# Reading a minibinder interface on a P-II protein, swap by swap

A lone cysteine sat at the end of an exposed beta strand, close to a methionine and a phenylalanine. It marked one end of the binding site on this target, a P-II family nitrogen regulator from Eubacteriales, against which a series of variants of a 91-residue minibinder was ranked.

The target sequence: MKKIEAFIRPEKLEDIKEIMEELKLNGLSIMQVMGCGNQKGWTEFVRGAEVDYNFLTKIKIELFVTDHQSEAVISAIIKKAYTGEYGDGKIFISDIQDAVRIRTGERGEDAIR

The starting binder: HHKYRRRMTVEIPIDVEEFDYEEFLERLLEELAKALREDMGYNDEQVENFLKQFKEQNSEEWVLEAVAFMKEFGHLGTFLFTKEEEVEEEQ

In silico complex, binder last:
């Protein structure tokens, strides 16, 4: 089993919905991630001038898939999220030892279906 | 040492079943202000300037779209903000 963590552009969210539907994926975890770049703060503080901030947003999507699904899911995400410009994001892939559905006690792939 | 890094992280869990934007925003701005002061060493003027620009550049629409997506796919949502800056040691 794999955990797939994709950091993508927010405007690609609708395209990811297509992947969810086409591949019949469930259990998506979504996190809105926002960051702010460095500023020349100490100089601006001394002068009392306002510092201009630029806020950059990514969507983190977390999926749990079977080993045989993983390459299809990764390929689909890449295809939909790609622009070719800086900031397209990244995908992190990790192994999942096991999963358990609390309600039923189901384990492994039956727990993530 | 002439340079070092400061960072802050704010994490707000989103209740997708009963989402209240005004409550979310109030909590978010409070946590951002706290982190800016405690972790980044900002004074009141710097915090006010940051929060003003944060509100101007970030709309309710974006948050509501994310919440709607989370509701459709039935999972937990979280708002995560991170900021890191490099600081030069000055007198």
């Amino acid at each position: 089993m794999k955990k797939i963590e994709a950091f993508i552009r927010p405007e690609k969210l609708e395209d990811i919905k297509e992947i969810m539907e086409e591949l019949k994926l469930n259990g998506l975890s979504i996190m809105q991630v926002m960051g702010c770049g460095n500023q020349k703060g100490w100089t601006e503080f001394v002068r009392g001038a306002e510092v201009d901030y630029n806020f950059l947003t990514k969507i983190k999507i977390e999926l749990f898939v079977t080993d045989h699904q993983s390459e299809a899911v990764i390929s689909a995400i890449i295809k939909k999220a790609y622009t070719g410009e800086y900031g397209d994001g990244k995908i992190f892939i990790s192994d999942i030892q096991d999963a358990v559905r609390i309600r039923t006690g189901e384990r492994g792939e039956d727990a993530i279906r | 040492h002439h340079k070092y890094r400061r960072r802050m992280t704010v994490e707000i869990p989103i209740d997708v079943e009963e989402f209240d934007y005004e409550e979310f925003l109030e909590r978010l701005l409070e946590e951002l202000a706290k982190a800016l002061r405690e972790d980044m060493g900002y004074n009141d003027e710097q915090v006010e300037n940051f929060l003003k620009q944060f509100k101007e550049q970030n709309s309710e629409e974006w948050v509501l779209e994310a919440v709607a997506f989370m509701k459709e796919f039935g999972h937990l949502g979280t708002f995560l903000f991170t900021k890191e800056e490099e600081v030069e040691e000055e007198q």

Every structure and every verdict on binding here was a prediction from a modeled interface, and none was measured.

In the starting model, the binder's second strand ran alongside the target strand from I30 to that cysteine, C36, with binder T78, L80 and T82 making backbone hydrogen bonds. The binder's second helix lay against target M34 and the stretch from V51 to F55. Its third helix met target L13, K17, M20 and I30.

Each round made one or more swaps in the parent sequence, the best design up to that point. A variant replaced the parent only if it ranked higher.

## Round 1: Q46E + H75L

The pair Q46E + H75L was predicted to be deleterious. In the parent, Q46 on the second helix rested against target F45, and H75, in the loop before the second strand, touched target L28. The variant could not be placed reliably on the target, and the effects of the new charge and the lost histidine could not be separated.

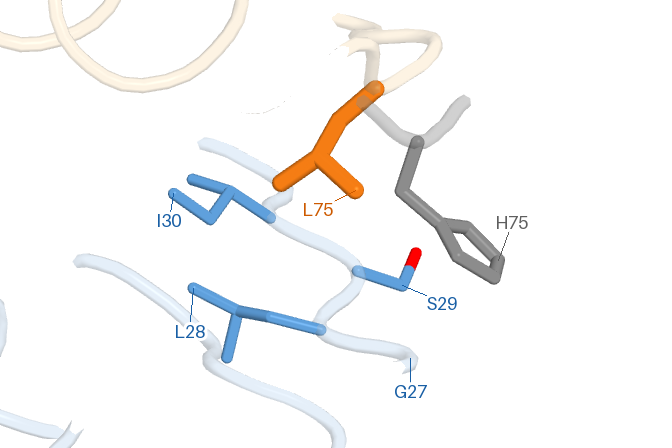
H75L near target G27, L28, S29 and I30, with the old side chain in gray, the new one in orange and target residues in blue. Throughout, dashed lines are the polar contacts of just the one model drawn; the text follows the consensus of the predictions, so the two can differ.

## Round 2: E11R + L80M

E11R + L80M came out behind in the prediction. The binder's E11, on its first strand, had only grazed target M31, whereas L80 lay against M31 and V33 in the middle of the strand pairing. Either the charge reversal or the more flexible methionine might have been responsible, but there was no dependable bound model to consult.

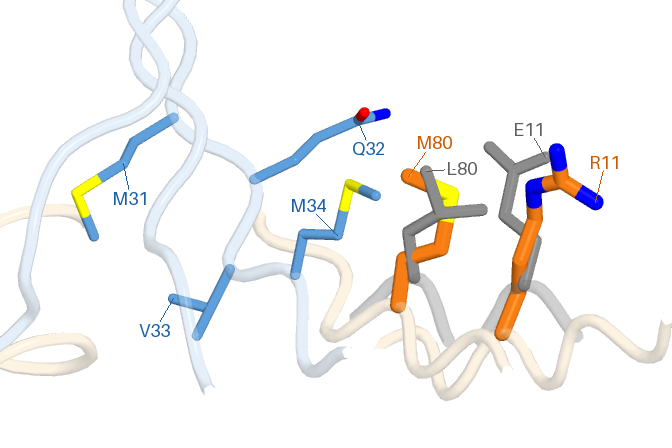
L80M and E11R, shown with target M31, Q32, V33 and M34.

## Round 3: G77F

G77F was predicted to be deleterious. The glycine, on the binder's second strand, had made no consistent contact with the target. Phenylalanine added a large ring and restricted the backbone, but the variant's position on the target was too uncertain for contacts to explain the result.

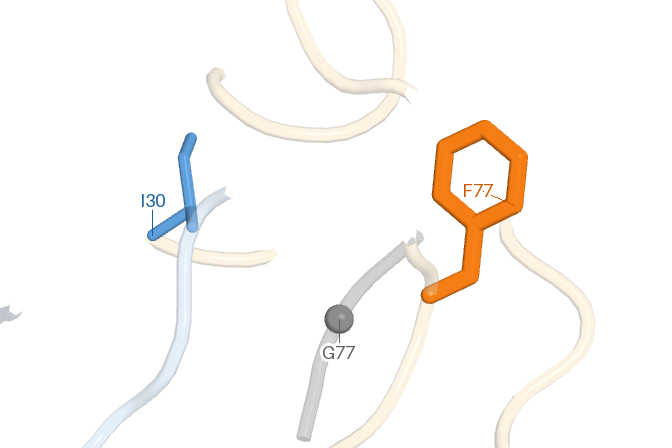
G77F beside target I30.

## Round 4: H75L

Tried alone, H75L came out behind in the prediction. It replaced the polar ring that touched target L28 with an aliphatic side chain, and no trustworthy complex emerged. In the starting sequence, then, this swap lowered the ranking even without Q46E.

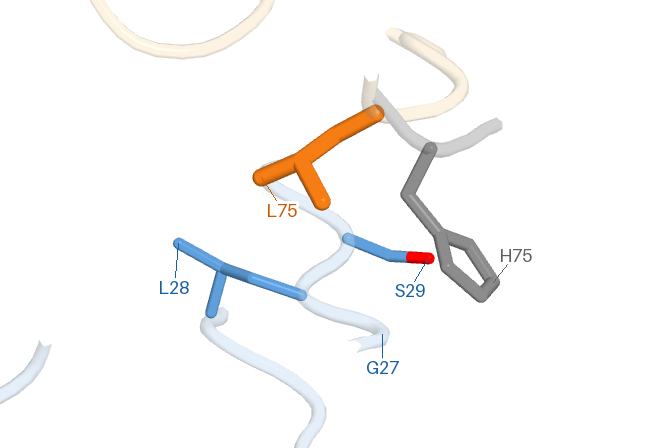
H75L with target G27, L28 and S29.

## Round 5: L80I

The prediction put L80I behind the parent. Binder L80 had covered target M31 and V33 while its backbone bonded to Q32 and M34. Isoleucine usually suits strands, but it branches closer to the backbone and may have fitted this surface less well. No reliable model was available to confirm that, and the starting design remained the parent.

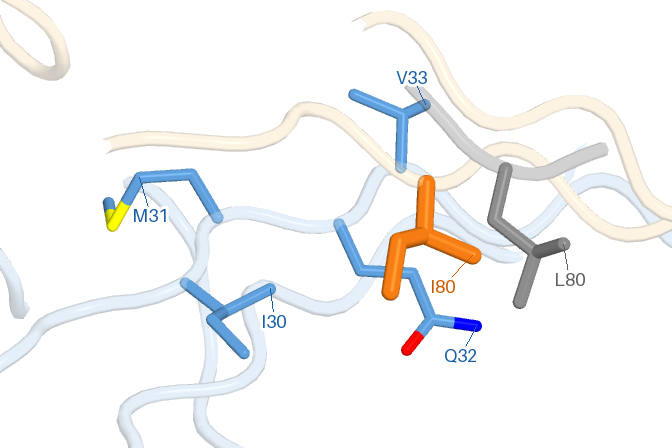
L80I alongside target I30, M31, Q32 and V33.

## Round 6: W62T + M70A

W62T + M70A was predicted to be beneficial, and both swaps entered the parent sequence. Each shrank a side chain on the binder's third helix. W62 had barely reached target Q32, whereas T62 settled against P10, and A70 kept the methionine's contact with target I30.

Binder L76 also gained a backbone hydrogen bond with target I30. Removing bulk may have let the helix and strand seat better, although this round alone could not divide the credit.

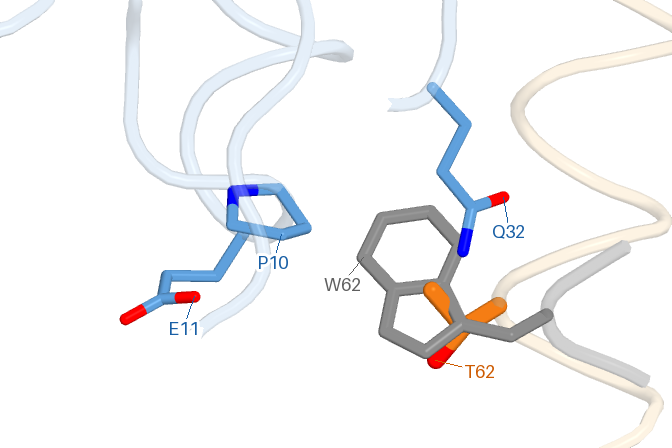
W62T near target P10, E11 and Q32.

## Round 7: F50V + A70E

F50V + A70E fell far behind in the prediction. F50, on the binder's second helix, had nestled against the target's aromatic Y53 and F55, while A70 faced I30. The variant had no credible bound arrangement. Losing an aromatic ring and putting a charge beside an isoleucine were both plausible causes.

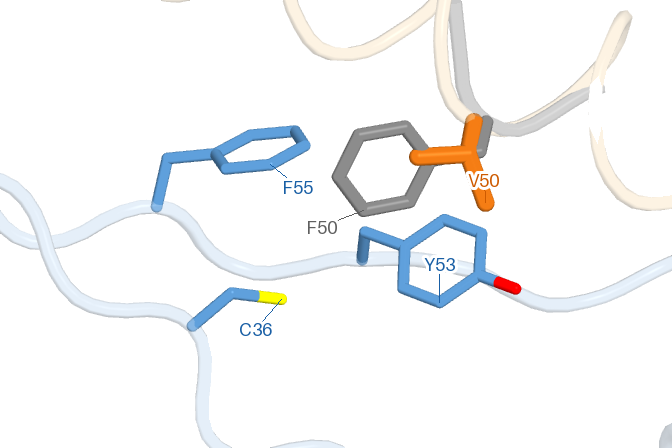
F50V with target C36, Y53 and F55, the variant overlaid on the parent's pose.

## Round 8: F69D + G74D

Together, F69D + G74D were predicted to be strongly deleterious. From the third helix, binder F69 had reached into a largely hydrophobic patch formed by target L13, I16, K17, I30 and I61. The loop residue G74 had no regular partner. Burying aspartate in that patch would probably be costly, but the complex was poorly defined and losing the flexible glycine could also have mattered.

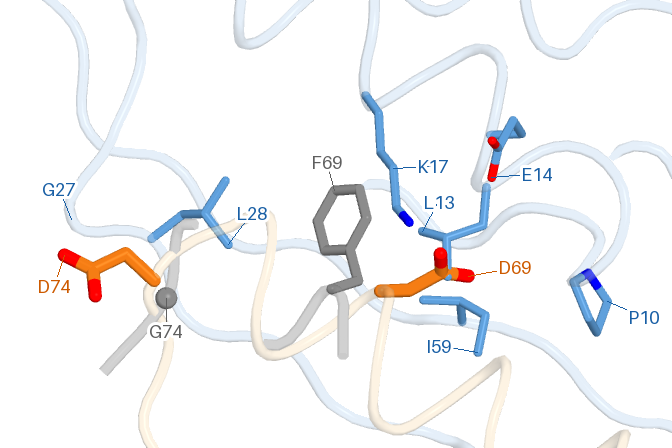
F69D and G74D superimposed on the parent's pose, with target residues including L13, K17, G27, L28 and I59.

## Round 9: F81L

F81L came out far behind in the prediction. On the binder's second strand, F81 had spanned target M34, C36 and F55, sulfur-containing and aromatic neighbors well suited to a phenyl ring. With leucine, the binder had no clear placement. Hydrophobicity alone apparently could not replace the ring's reach and flat face.

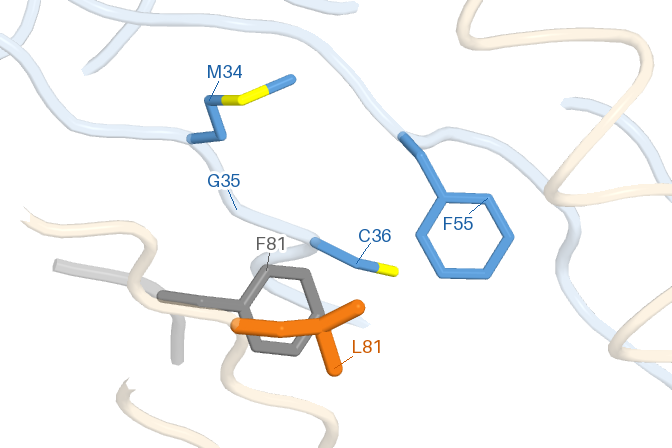
F81L among target M34, G35, C36 and F55.

## Round 10: A66T

A66T came out ahead in the prediction and was carried forward. The alanine, on the binder's third helix, had only brushed target L13, I30, Q32 and I59. Threonine packed against I30, which suggested that its small branched side chain filled space left open by the methyl group.

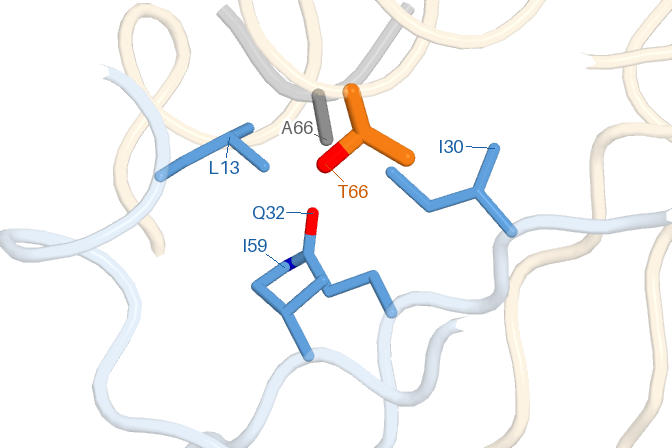
A66T with target L13, I30, Q32 and I59.

## Round 11: F81K

F81K was predicted to be strongly deleterious. The ring that had met target M34, C36 and F55 gave way to a flexible, positively charged chain, and the modeled complex became unreliable. None of those neighbors offered an opposite charge, so lysine probably lost packing with little in return.

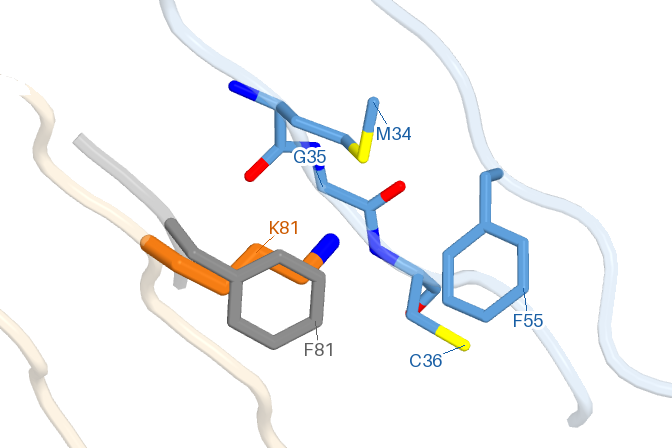
F81K laid onto the parent's pose, beside target M34, G35, C36 and F55.

## Round 12: F81L

F81L, this time in a parent carrying T66, again landed far behind in the prediction. The phenylalanine had still been lying against target M34, C36 and F55, and leucine again left the binding geometry uncertain. The gain on the third helix did not appear to relax the need for this ring.

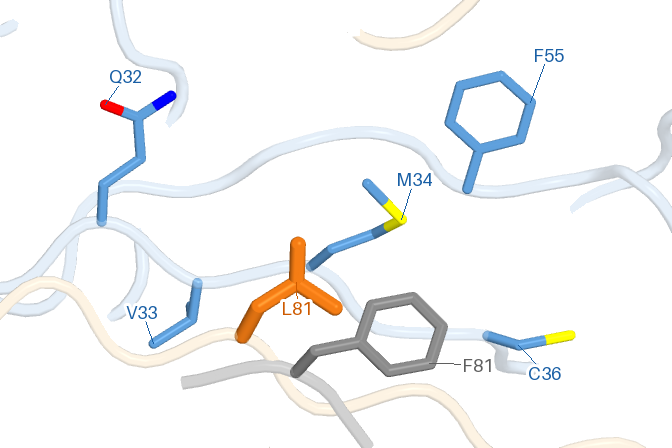
F81L shown with target Q32, V33, M34, C36 and F55.

## Round 13: G77F

In a parent now carrying T62, T66 and A70, G77F was predicted to be beneficial and was kept. Glycine had only skimmed target I30, but phenylalanine lay across I30, M31 and Q32, adding side-chain packing to the strand pairing.

The same swap had lost in round 3. One reading was that the intervening changes on the third helix had made room for the ring or steadied the interface enough to use it.

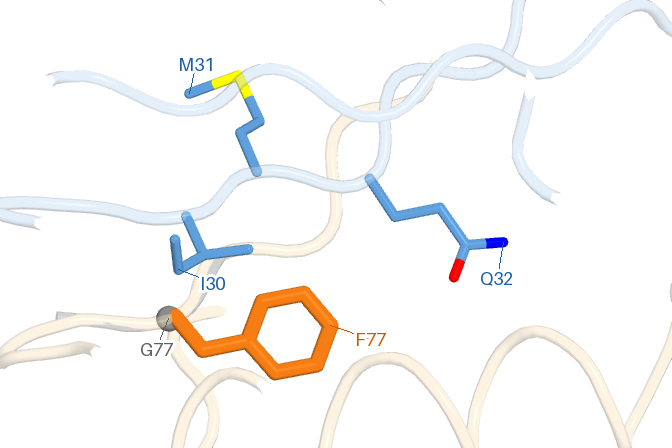
G77F beside target I30, M31 and Q32.

## Round 14: F77Q + T78W

The prediction placed F77Q + T78W far behind the parent. On the binder's second strand, Q77 kept only a faint touch on target I30. W78 still met M31 but lacked threonine's backbone hydrogen bonds with I30 and Q32.

Farther away, binder Y42 lost its hydrogen bond to target Y53, and binder F69 lost contact with M20 and I61. Disturbing the strand seemed to shift the wider interface, though neither swap could be blamed alone.

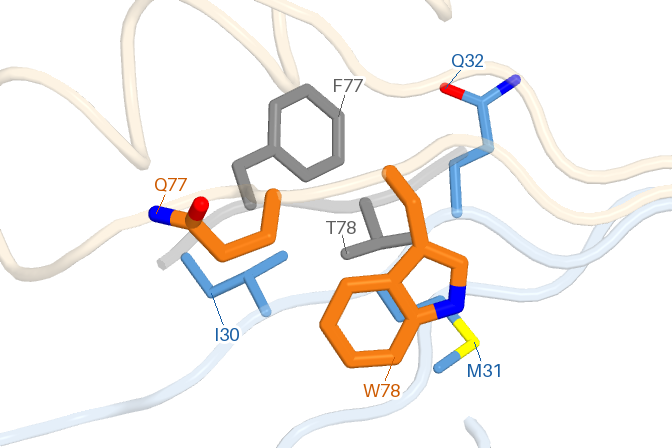
T78W and F77Q with target I30, M31 and Q32.

## Round 15: T62W

Restoring the original tryptophan with T62W was predicted to be strongly deleterious. Both residues touched target P10, but with tryptophan, binder Q57 lost its hydrogen bond to the backbone of target F55. The bulky ring may have nudged the neighboring helix out of place. This single swap showed that threonine was favored here in its own right, at least in this parent.

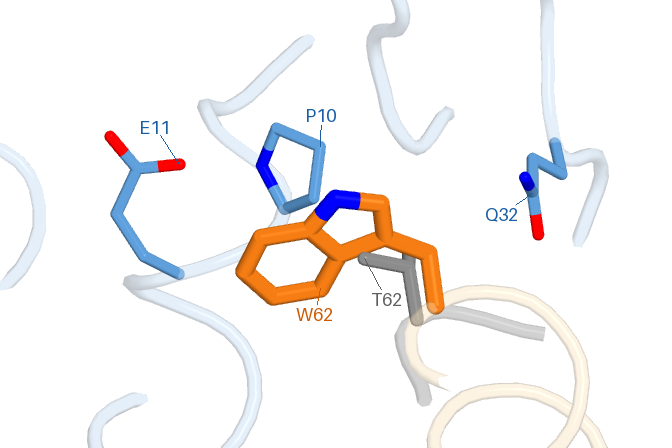
T62W near target P10, E11 and Q32.

## Round 16: N58F

N58F was predicted to be neutral, so the parent stayed as it was. From the loop after the binder's second helix, phenylalanine packed against target M34, which asparagine had scarcely reached. Meanwhile, binder F69 lost contact with target I61, and binder A70 with target I30. The gain and the losses may have canceled.

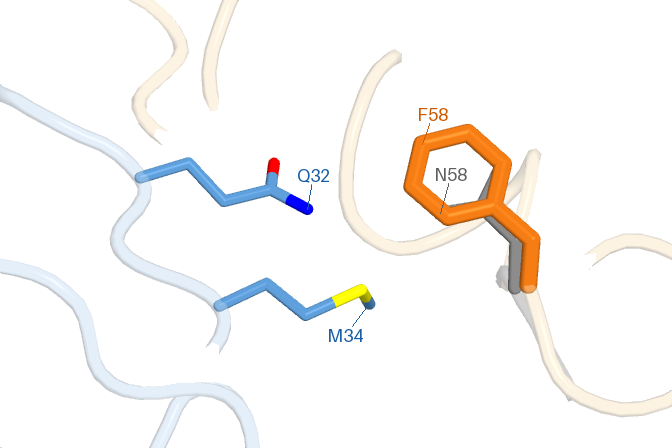
N58F with target Q32 and M34.

## Round 17: H75L

H75L, made in the parent carrying F77, came out ahead in the prediction and was retained. Histidine had touched target L28 and made a backbone hydrogen bond with G27. Leucine gave up that bond and instead lay along G27, L28, S29 and I30. Binder T66 regained a contact with target I30, while A70 lost its own, and binder F73 lost a backbone bond to G27.

The broader packing presumably outweighed those losses. Given rounds 1 and 4, leucine's advantage seemed to depend on the swaps accepted since then.

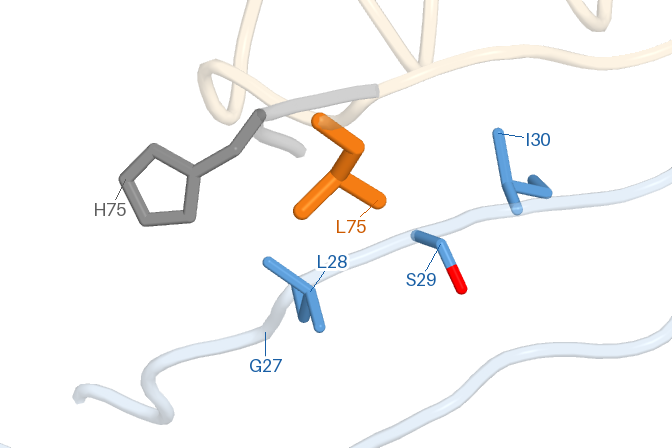
H75L alongside target G27, L28, S29 and I30.

## Round 18: V87A

V87A came out level in the prediction and was not kept. Neither valine nor alanine, far along the binder's second strand, made a lasting contact with the target, which fitted the lack of effect. Binder T62 lost its contact with target P10 at no evident cost.

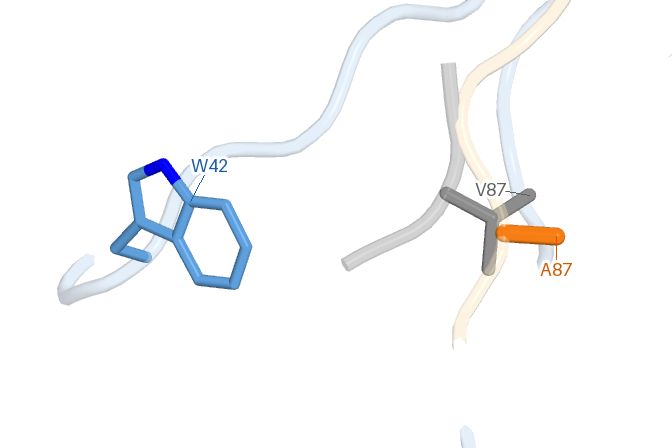
V87A shown with target W42.

## Round 19: T78S

T78S was predicted to be neutral, and threonine stayed in the parent. Serine lost the side-chain contact with target M31 but preserved the backbone hydrogen bonds with I30 and Q32. At this strand position, the pairing appeared to matter more than threonine's methyl group.

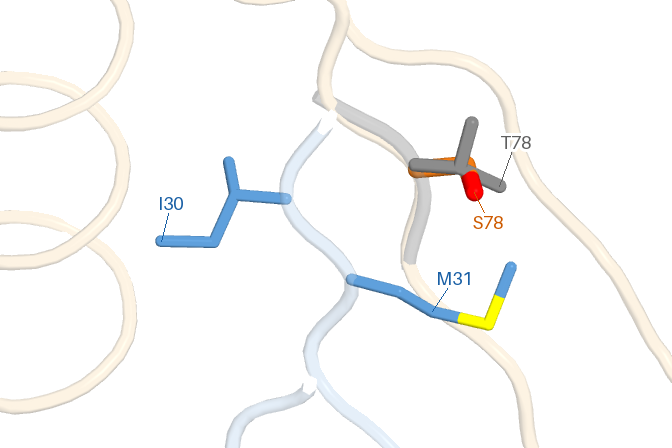
T78S beside target I30 and M31.

## The best design

The top-ranked design was the variant from round 17, carrying W62T + A66T + M70A + H75L + G77F. It came out far ahead of the starting binder in the prediction, and its interface was modeled with confidence.

Its sequence: HHKYRRRMTVEIPIDVEEFDYEEFLERLLEELAKALREDMGYNDEQVENFLKQFKEQNSEETVLETVAFAKEFGLLFTFLFTKEEEVEEEQ

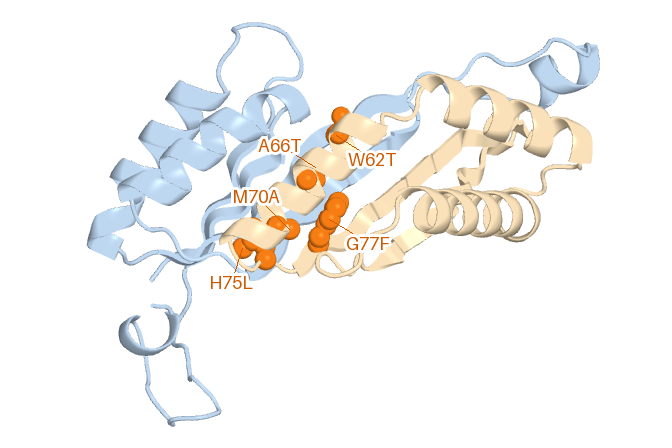
The whole final complex, with the target in pale blue, the binder in pale orange and the side chains that differ from the start as orange spheres.

## What this target wants from a binder

The predictions favored a binder strand paired with the target from L28 to M34, through the backbones of binder L76, T78, L80 and T82. Position 78 accepted threonine or serine, while leucine ranked above isoleucine at 80 in the starting sequence. The clearest side-chain preference was phenylalanine at 81, against target M34, C36 and F55.

Hydrophobic packing flanked that strand. Binder F50 and F54 together covered target Y53, F55 and M34, while binder F69 and F73 lay against the target helix around K17 and M20. Polar contacts lined the edges: binder N49, Q53 and Q57 bonded to the target backbone, Y42 bonded to target Y53, and E72 formed a salt bridge with target K17. Those polar positions were never varied.

On the third helix, the predictions favored compact threonines at 62 and 66, accompanied by an alanine at 70 that was never tested alone. With those in place, phenylalanine at 77 and then leucine at 75 improved the ranking and added packing around target I30, although both had lost in the starting sequence.

The models argued against tryptophan at 62 and against leucine or lysine at 81. Less directly, because the evidence came from paired swaps, they also disfavored acidic residues facing the hydrophobic surface at 69 and 70, a smaller side chain at 50, and changes at 77 and 78 that broke the backbone pairing.